# Minibinder substitutions against a Bacteroidota response regulator receiver protein

The target is a response regulator receiver protein from Bacteroidota.

Target sequence: MIKSNPKIFIVDDELLLSEMLTDYLKDQYEGFQIQSFSTGEACLQSLGEQPDVVVLDYYLNSKERDAANGIDILKQIKKRKRALPVIMLSSQESYGTAAQTIMYGAVHYVIKGQDAFKEIFELIKANV

Starting binder: FSSAAFRVEVKDELVADTLEFVLSGVPGAGVIKEPDGWILAVEEGSAEEALDVLSEIIRNLKDMGDEEVRDRIEMFEDIYDKLDSLYNN

Modelled complex:
Amino acid sequence: MIKSNPKIFIVDDELLLSEMLTDYLKDQYEGFQIQSFSTGEACLQSLGEQPDVVVLDYYLNSKERDAANGIDILKQIKKRKRALPVIMLSSQESYGTAAQTIMYGAVHYVIKGQDAFKEIFELIKANV
Amino acid sequence: FSSAAFRVEVKDELVADTLEFVLSGVPGAGVIKEPDGWILAVEEGSAEEALDVLSEIIRNLKDMGDEEVRDRIEMFEDIYDKLDSLYNN
């Protein structure tokens, strides 16, 4: 089902990245309703607002880049909203890290880099 | 895929989806959807890389220590063993 004004949650503690991604997506389609959260917990508290897709940073709320934090939030989203598409975003990856995200229900895994924003936009279009 | 590609049956959708996603970066390896399940298809020239990918998946999932994925870890191990047997025999 395609909505005219899809609601997109962005969960990333890097405020500049969140702002840049928001600007990029609005340039692609002004109808996107975008809300950003700097913590996974804030995102979880707001799931009642019925987002159509979540872009979720793999390394949330951790100076040591604790992989379990992002995966834990993914698992909690899927417990409450199994059908809600989640796109994982990460600065670095291994095949194992990518496999974790798919195994726990993410629809895709995107590496932060030159084409990341375009890739996220295409994935949002495919899932809203 | 050539008729000589190694083929391993995959009986779990999440395992198949994971392999399709992770192996998308490995030329000559992929997952074929069939009416009754999935097939991991790997050209001989890509077999070592596919085995390395499977090994990393298995190691990473085991390191998490999550009992809920234990059965799927065993499925990846079975797929690894079958592909390894085909490639090295």
């Amino acid at each position: 089902m395609i909505k005219s004004n899809p609601k997109i949650f962005i969960v990333d503690d890097e405020l500049l990245l969140s702002e840049m991604l928001t600007d990029y997506l609005k340039d692609q389609y002004e109808g996107f309703q975008i809300q950003s959260f700097s913590t996974g917990e804030a995102c979880l508290q707001s799931l009642g607002e019925q987002p159509d897709v979540v872009v979720l940073d793999y390394y949330l709320n951790s100076k040591e880049r604790d992989a379990a934090n992002g995966i834990d939030i993914l698992k909690q989203i899927k417990k409450r909203k199994r059908a809600l598409p989640v796109i994982m975003l990460s600065s670095q990856e291994s095949y194992g890290t990518a496999a974790q995200t798919i195994m726990y229900g993410a629809v895709h895994y995107v590496i932060k880099g030159q084409d990341a924003f375009k890739e996220i936009f295409e994935l949002i279009k495919a899932n809203v | 895929f050539s008729s000589a590609a190694f083929r391993v049956e995959v009986k779990d959708e999440l395992v198949a989806d994971t392999l399709e996603f992770v192996l998308s970066g490995v030329p000559g390896a992929g997952v074929i959807k069939e009416p009754d399940g999935w097939i991991l298809a790997v050209e001989e020239g890509s077999a070592e890389e596919a085995l390395d990918v499977l090994s990393e998946i298995i190691r990473n999932l085991k390191d998490m220590g999550d009992e809920e994925v234990r059965d799927r870890i065993e499925m990846f191990e079975d797929i690894y063993d079958k592909l390894d047997s085909l490639y090295n025999n």

Every structure and effect on binding described here is computed rather than measured.

## Step 1: I57M

With I57M in helix 2, the binder is predicted to bind much more tightly. Ile57 rests against target Ala99 alone, whereas the longer, unbranched methionine also reaches Tyr95, probably filling this hydrophobic patch better. Nearby, binder Asn60 trades its hydrogen bond to target Gln100 for bonds to Ser94 and the Gly96 backbone. This variant becomes the incumbent.

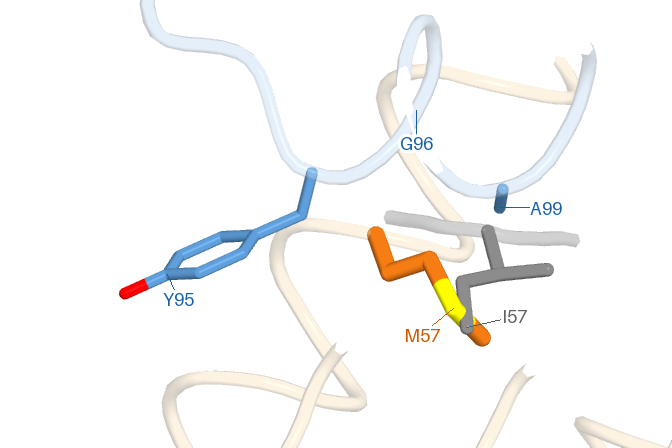
I57M, with the old side chain in gray, the new one in orange, and target Tyr95, Gly96 and Ala99 in blue. The close-ups each come from a single predicted structure, whose polar contacts are dashed; the text goes by what most predictions agree on, which may be fewer bonds.

## Step 2: E56Y

E56Y, also in helix 2, is predicted to weaken binding greatly. Both glutamate and tyrosine lie against target Tyr95, so the contacts do not explain the loss. Glu56 stays.

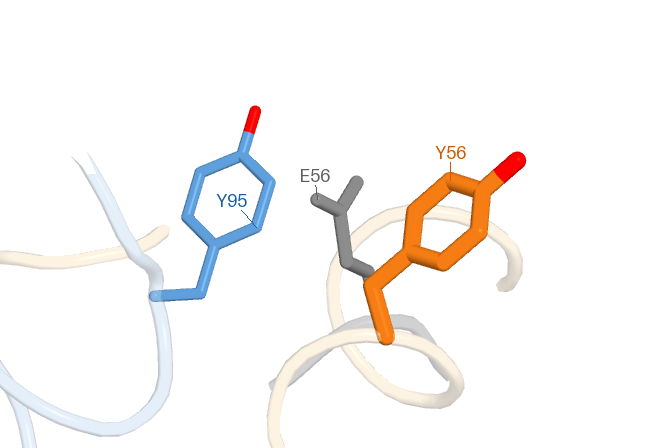
E56Y beside target Tyr95.

## Step 3: V69I/F76K

The predicted effect of V69I/F76K in helix 3 is strongly negative. In the incumbent, Val69 touches target Met103 and Tyr104, and Phe76 also meets Met103; the variant cannot be placed reliably. Lysine may be a poor partner for the nonpolar methionine, but neither substitution is tested alone. Both are dropped.

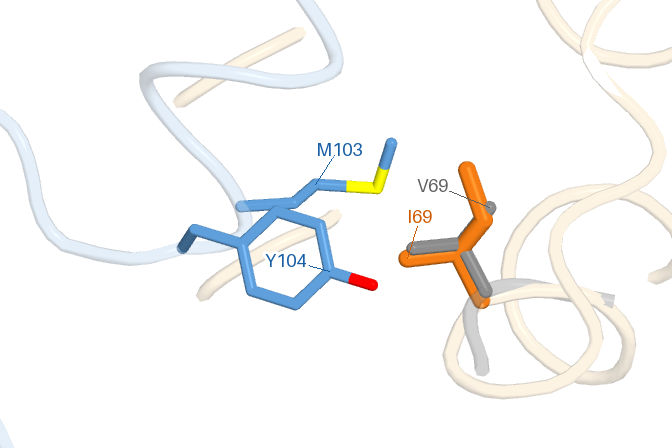
V69I near target Met103 and Tyr104, with the variant overlaid on the incumbent's pose.

## Step 4: M57Y

The M57Y variant is predicted to bind far more weakly. Met57 fits against target Tyr95 and Ala99, while tyrosine yields no trustworthy binding arrangement. Its rigid ring may be too bulky for a space that suits a flexible chain, and Met57 is retained.

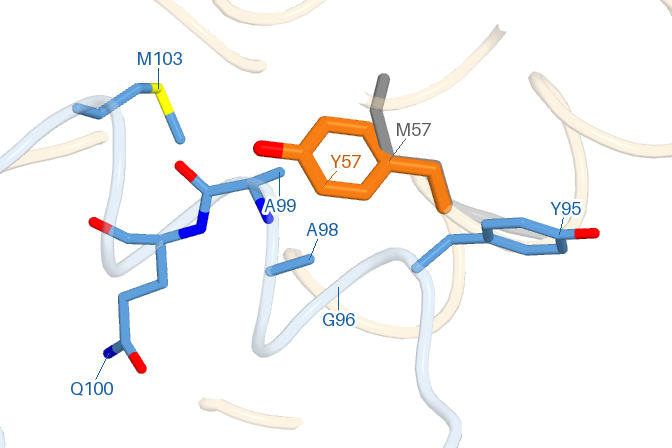
M57Y superimposed on the incumbent's pose, with target Tyr95, Gly96, Ala98, Ala99, Gln100 and Met103.

## Step 5: D17E

D17E in helix 1 leaves predicted binding about the same. Aspartate only grazes target Ile102, and glutamate, with the same charge and one more methylene, does no more. The incumbent stands.

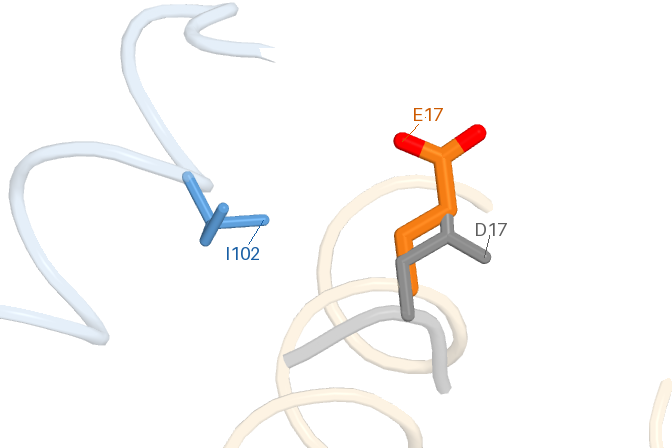
D17E next to target Ile102.

## Step 6: L61V

L61V in helix 2 is predicted to weaken binding sharply. Leu61 sits centrally, against target Gly96, Ala99, Gln100 and Met103. The variant's placement is uncertain, but the shorter valine plausibly cannot span this surface. Leu61 stays.

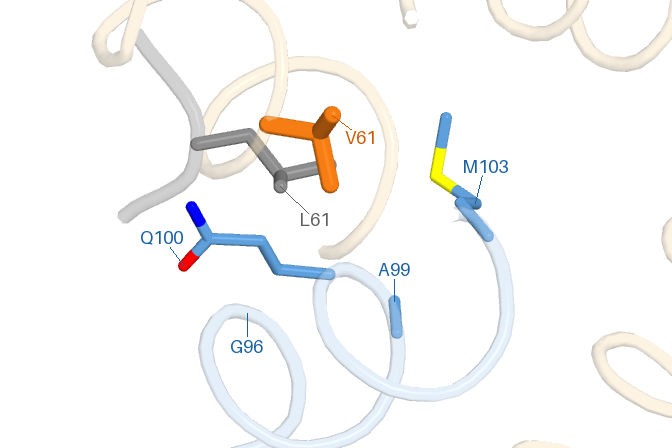
L61V among target Gly96, Ala99, Gln100 and Met103.

## Step 7: M57I/N60D

For M57I/N60D in helix 2, the predicted effect is negative. Ile57 keeps target Ala99 but loses Tyr95, and Asp60 still touches target Gly96 but lacks asparagine's hydrogen bonds. Binder Phe21 also loses target Ile102, and binder Leu61 loses Gly96 and Ala99. Undoing step 1 could account for the decline, leaving aspartate's own effect unclear. Neither is kept.

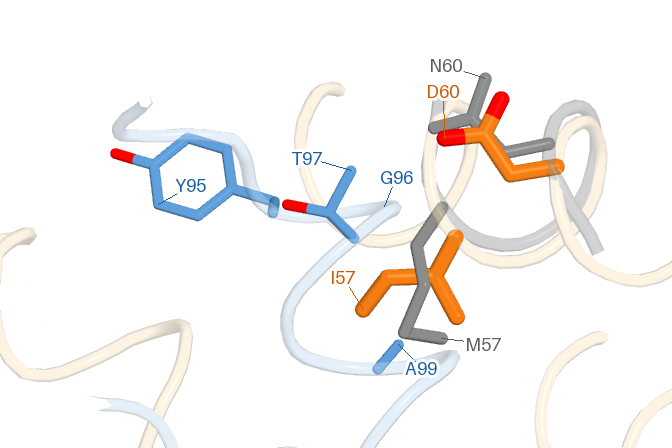
M57I/N60D with target Tyr95, Gly96, Thr97 and Ala99, the old binder overlaid on the new pose.

## Step 8: A4R/M57I

With A4R/M57I, the binder is predicted to bind much more weakly. Loop position 4 makes no lasting target contact as either residue. Ile57 again loses target Tyr95, and binder Asn60 switches its hydrogen bonding from target Ser94 and Gly96 back to Gln100. This mirrors step 1, making M57I the likely cause. The pair is discarded.

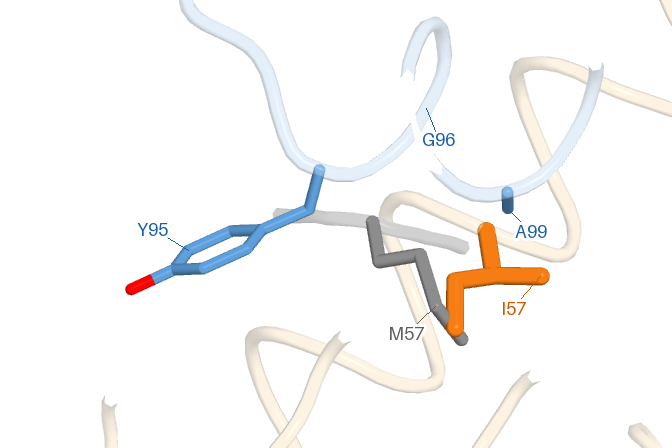
M57I facing target Tyr95, Gly96 and Ala99.

## Step 9: M57Q

M57Q has a strongly negative predicted effect. No dependable model of the complex emerges. Glutamine is close to methionine in length, which suggests that the patch at target Tyr95 and Ala99 needs nonpolar character as well as reach. Met57 remains.

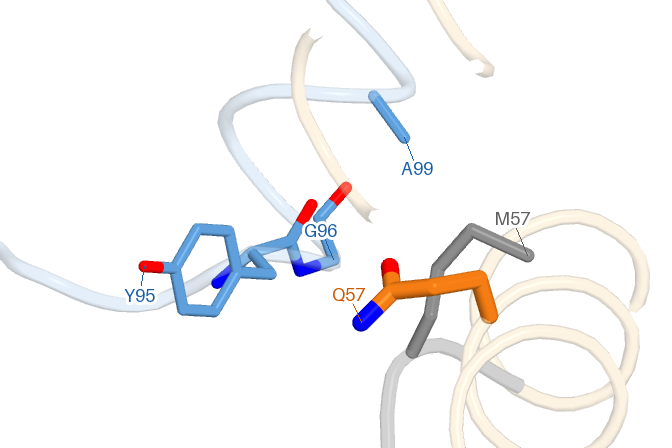
M57Q with target Tyr95, Gly96 and Ala99.

## Step 10: D17R

D17R in helix 1 is predicted to strengthen binding. Where aspartate merely brushes target Ile102, arginine lies against it and hydrogen-bonds to the Ala106 backbone. A long chain ending in a hydrogen-bond donor can engage a backbone carbonyl, which may explain the difference from glutamate in step 5. Arg17 joins the incumbent.

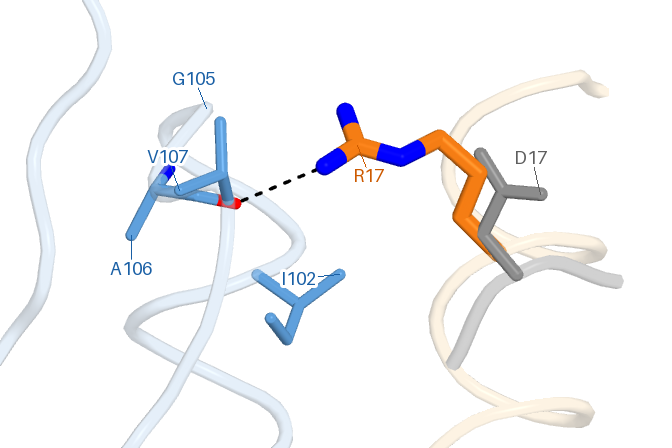
D17R alongside target Ile102, Gly105, Ala106 and Val107.

## Step 11: N60E

The predicted effect of N60E in helix 2 is neutral. Like asparagine, glutamate hydrogen-bonds to target Ser94 and the Gly96 backbone, and it adds a bond to the Tyr95 backbone. However, it no longer packs against Gly96, and binder Phe21 loses target Ile102, so the changes may cancel. Asn60 is retained.

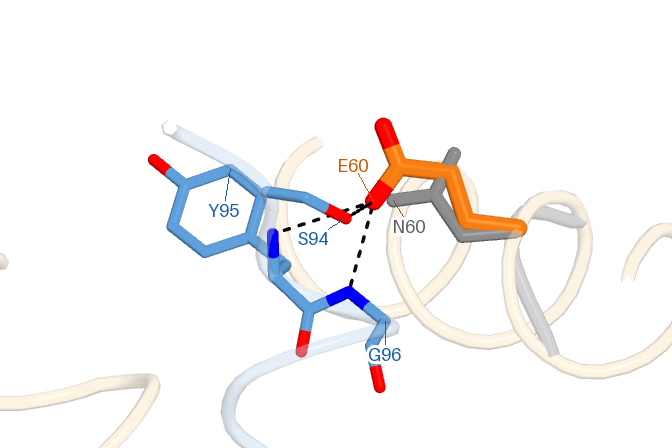
N60E near target Ser94, Tyr95 and Gly96.

## Step 12: V22K

V22K in helix 1 is predicted to weaken binding severely. Val22 nestles against target Tyr95, as do binder Val53 and Met57. The lysine variant has no reliable placement, perhaps because a long, charged side chain is hard to accommodate in this nonpolar cluster. Val22 stays.

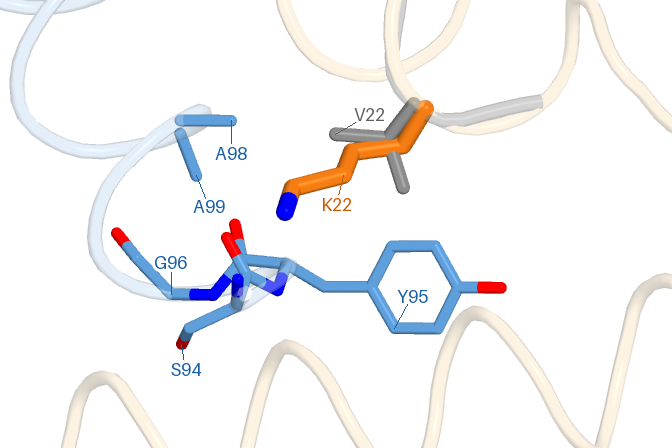
V22K overlaid on the incumbent's pose, with target Ser94, Tyr95, Gly96, Ala98 and Ala99.

## Step 13: F21Q/V69L

The F21Q/V69L variant is predicted to bind more tightly. In helix 1, Gln21 gives up phenylalanine's contact with target Ala98 but keeps Ile102, His108 and Tyr109, adding hydrogen bonds to His108 and the Tyr109 backbone. In helix 3, Leu69 keeps target Met103 and Tyr104 and also reaches Gln100, although binder Asp66 loses its hydrogen bond to that residue.

An amide suits the polar groups of a target strand, and leucine extends farther than valine, so either substitution or both could be responsible. They enter the incumbent together.

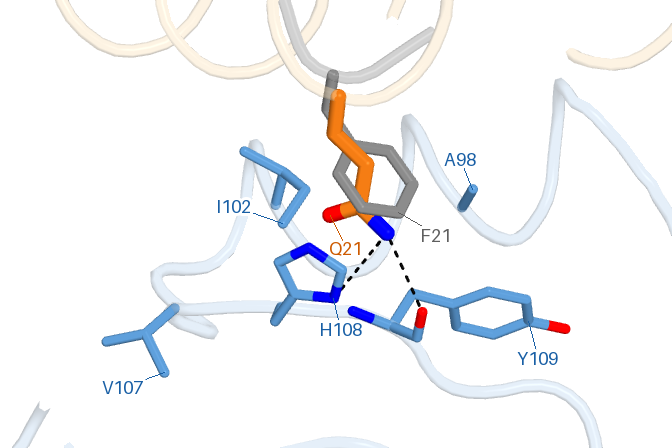
F21Q with target Ala98, Ile102, Val107, His108 and Tyr109.

## Step 14: L61H

A large negative effect is predicted for L61H in helix 2. Leucine's packing against target Gly96, Ala99, Gln100 and Met103 dwindles to glancing contact with Gly96 and Met103, though binder Asp66 regains its bond to Gln100. The flat, polar ring probably matches this surface poorly. Together with L61V, this suggests that both shape and hydrophobicity matter, and Leu61 is kept.

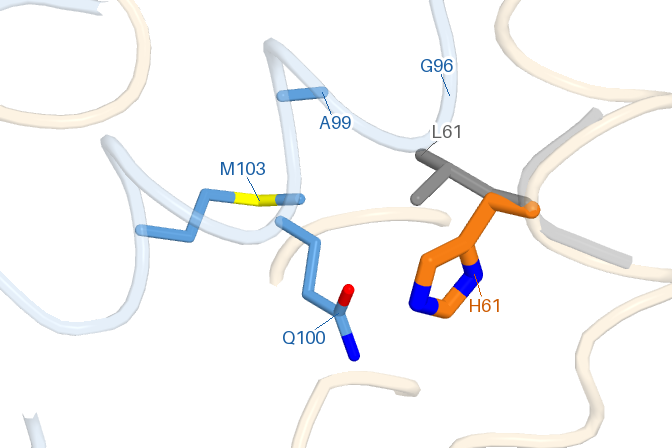
L61H opposite target Gly96, Ala99, Gln100 and Met103.

## Step 15: E68M

Predicted binding is essentially unchanged by E68M in helix 3. Glu68 forms a salt bridge with target Lys75 and leans on Tyr104; methionine loses the bridge and only skims the ring. The charge pair therefore seems dispensable, but the incumbent keeps Glu68.

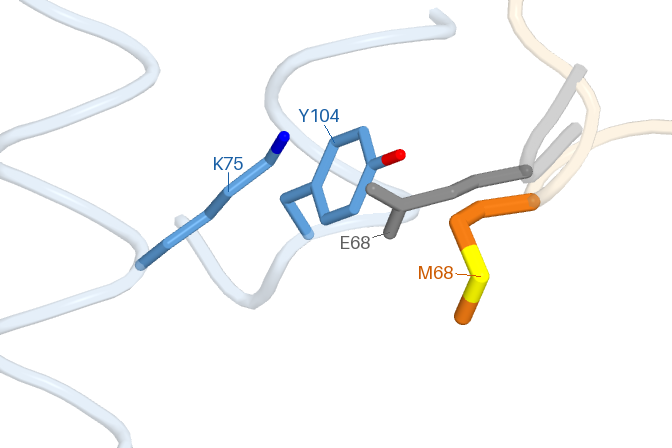
E68M beside target Lys75 and Tyr104.

## Step 16: E68Q

The E68Q variant is predicted to bind about as tightly as the incumbent. Glutamine replaces the salt bridge with hydrogen bonds to target Lys75 and Tyr104 and preserves the packing against the ring. The exchange appears even and is not carried forward.

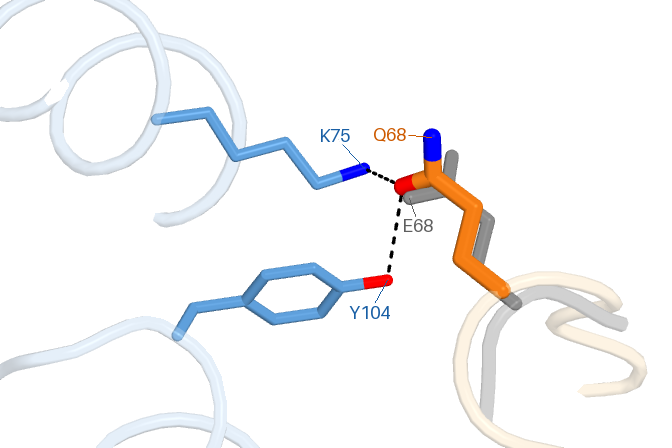
E68Q with target Lys75 and Tyr104.

## Step 17: N60T

N60T in helix 2 makes little difference to predicted binding. Threonine stays against target Gly96 without asparagine's hydrogen bonds to Ser94 and the Gly96 backbone, and binder Met64 loses its contact with Gly96. Those bonds apparently contribute little overall. Asn60 remains.

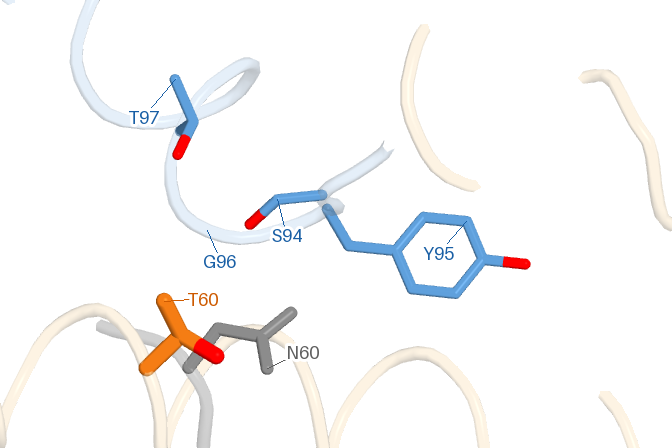
N60T near target Ser94, Tyr95, Gly96 and Thr97.

## Step 18: D66N/E68F

D66N/E68F is predicted to weaken binding greatly. In the loop before helix 3, Asn66 preserves aspartate's hydrogen bond to target Tyr104. Phe68 still meets Tyr104 but cannot form the salt bridge to Lys75. Since steps 15 and 16 tolerate losing that bridge, the cause may be the bulky ring, the change at 66, or the removal of both negative charges at once. Both substitutions are dropped.

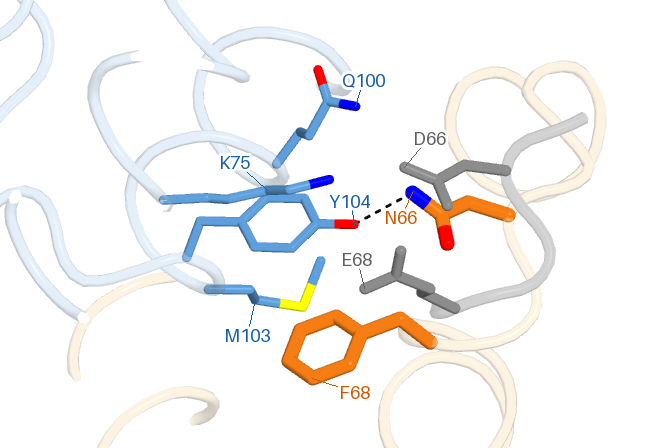
D66N/E68F with target Lys75, Gln100, Met103 and Tyr104.

## Step 19: E68I

With E68I, the binder is predicted to bind more weakly. Isoleucine retains contact with target Tyr104 and loses the Lys75 salt bridge. Methionine and glutamine lose it without penalty, so a likelier cause is isoleucine's branching near the backbone, which can sit awkwardly in a helix. Glu68 stays.

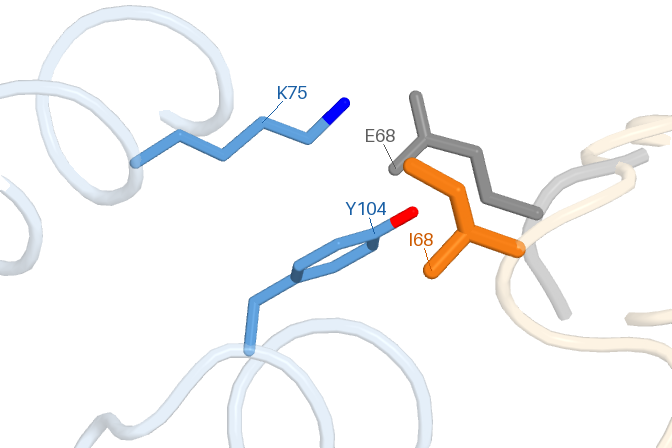
E68I next to target Lys75 and Tyr104.

## D17R/F21Q/I57M/V69L

The best design overall is the incumbent from step 13. It is predicted to bind much more tightly than the starting binder, and its interface is modelled with confidence.

Final binder: FSSAAFRVEVKDELVARTLEQVLSGVPGAGVIKEPDGWILAVEEGSAEEALDVLSEMIRNLKDMGDEELRDRIEMFEDIYDKLDSLYNN

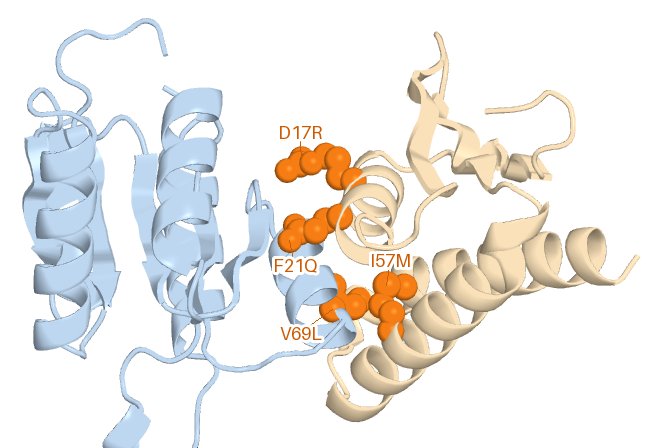
The whole final complex, with the target in pale blue, the binder in pale orange, and side chains that differ from the start as orange spheres.

## What this target wants from a binder

The predictions favor nonpolar coverage of the target helix from Tyr95 to Tyr104. Binder Met57 spans Tyr95 and Ala99, binder Leu61 covers the middle, and binder Val22 helps surround Tyr95. Around target Met103, the best design uses Leu69 and Phe76, though neither is assessed alone.

Beyond that helix, the predictions favor polar side chains that reach the target backbone: Arg17 for Ala106 and, in combination with Leu69, Gln21 for the His108–Tyr109 strand. Binder position 60 accepts asparagine, glutamate or threonine, and position 68 accepts glutamate, glutamine or methionine.

The predictions argue against isoleucine, tyrosine or glutamine at binder position 57, valine or histidine at 61, lysine at 22, tyrosine in place of Glu56, and isoleucine at 68, along with the pairs V69I/F76K and D66N/E68F.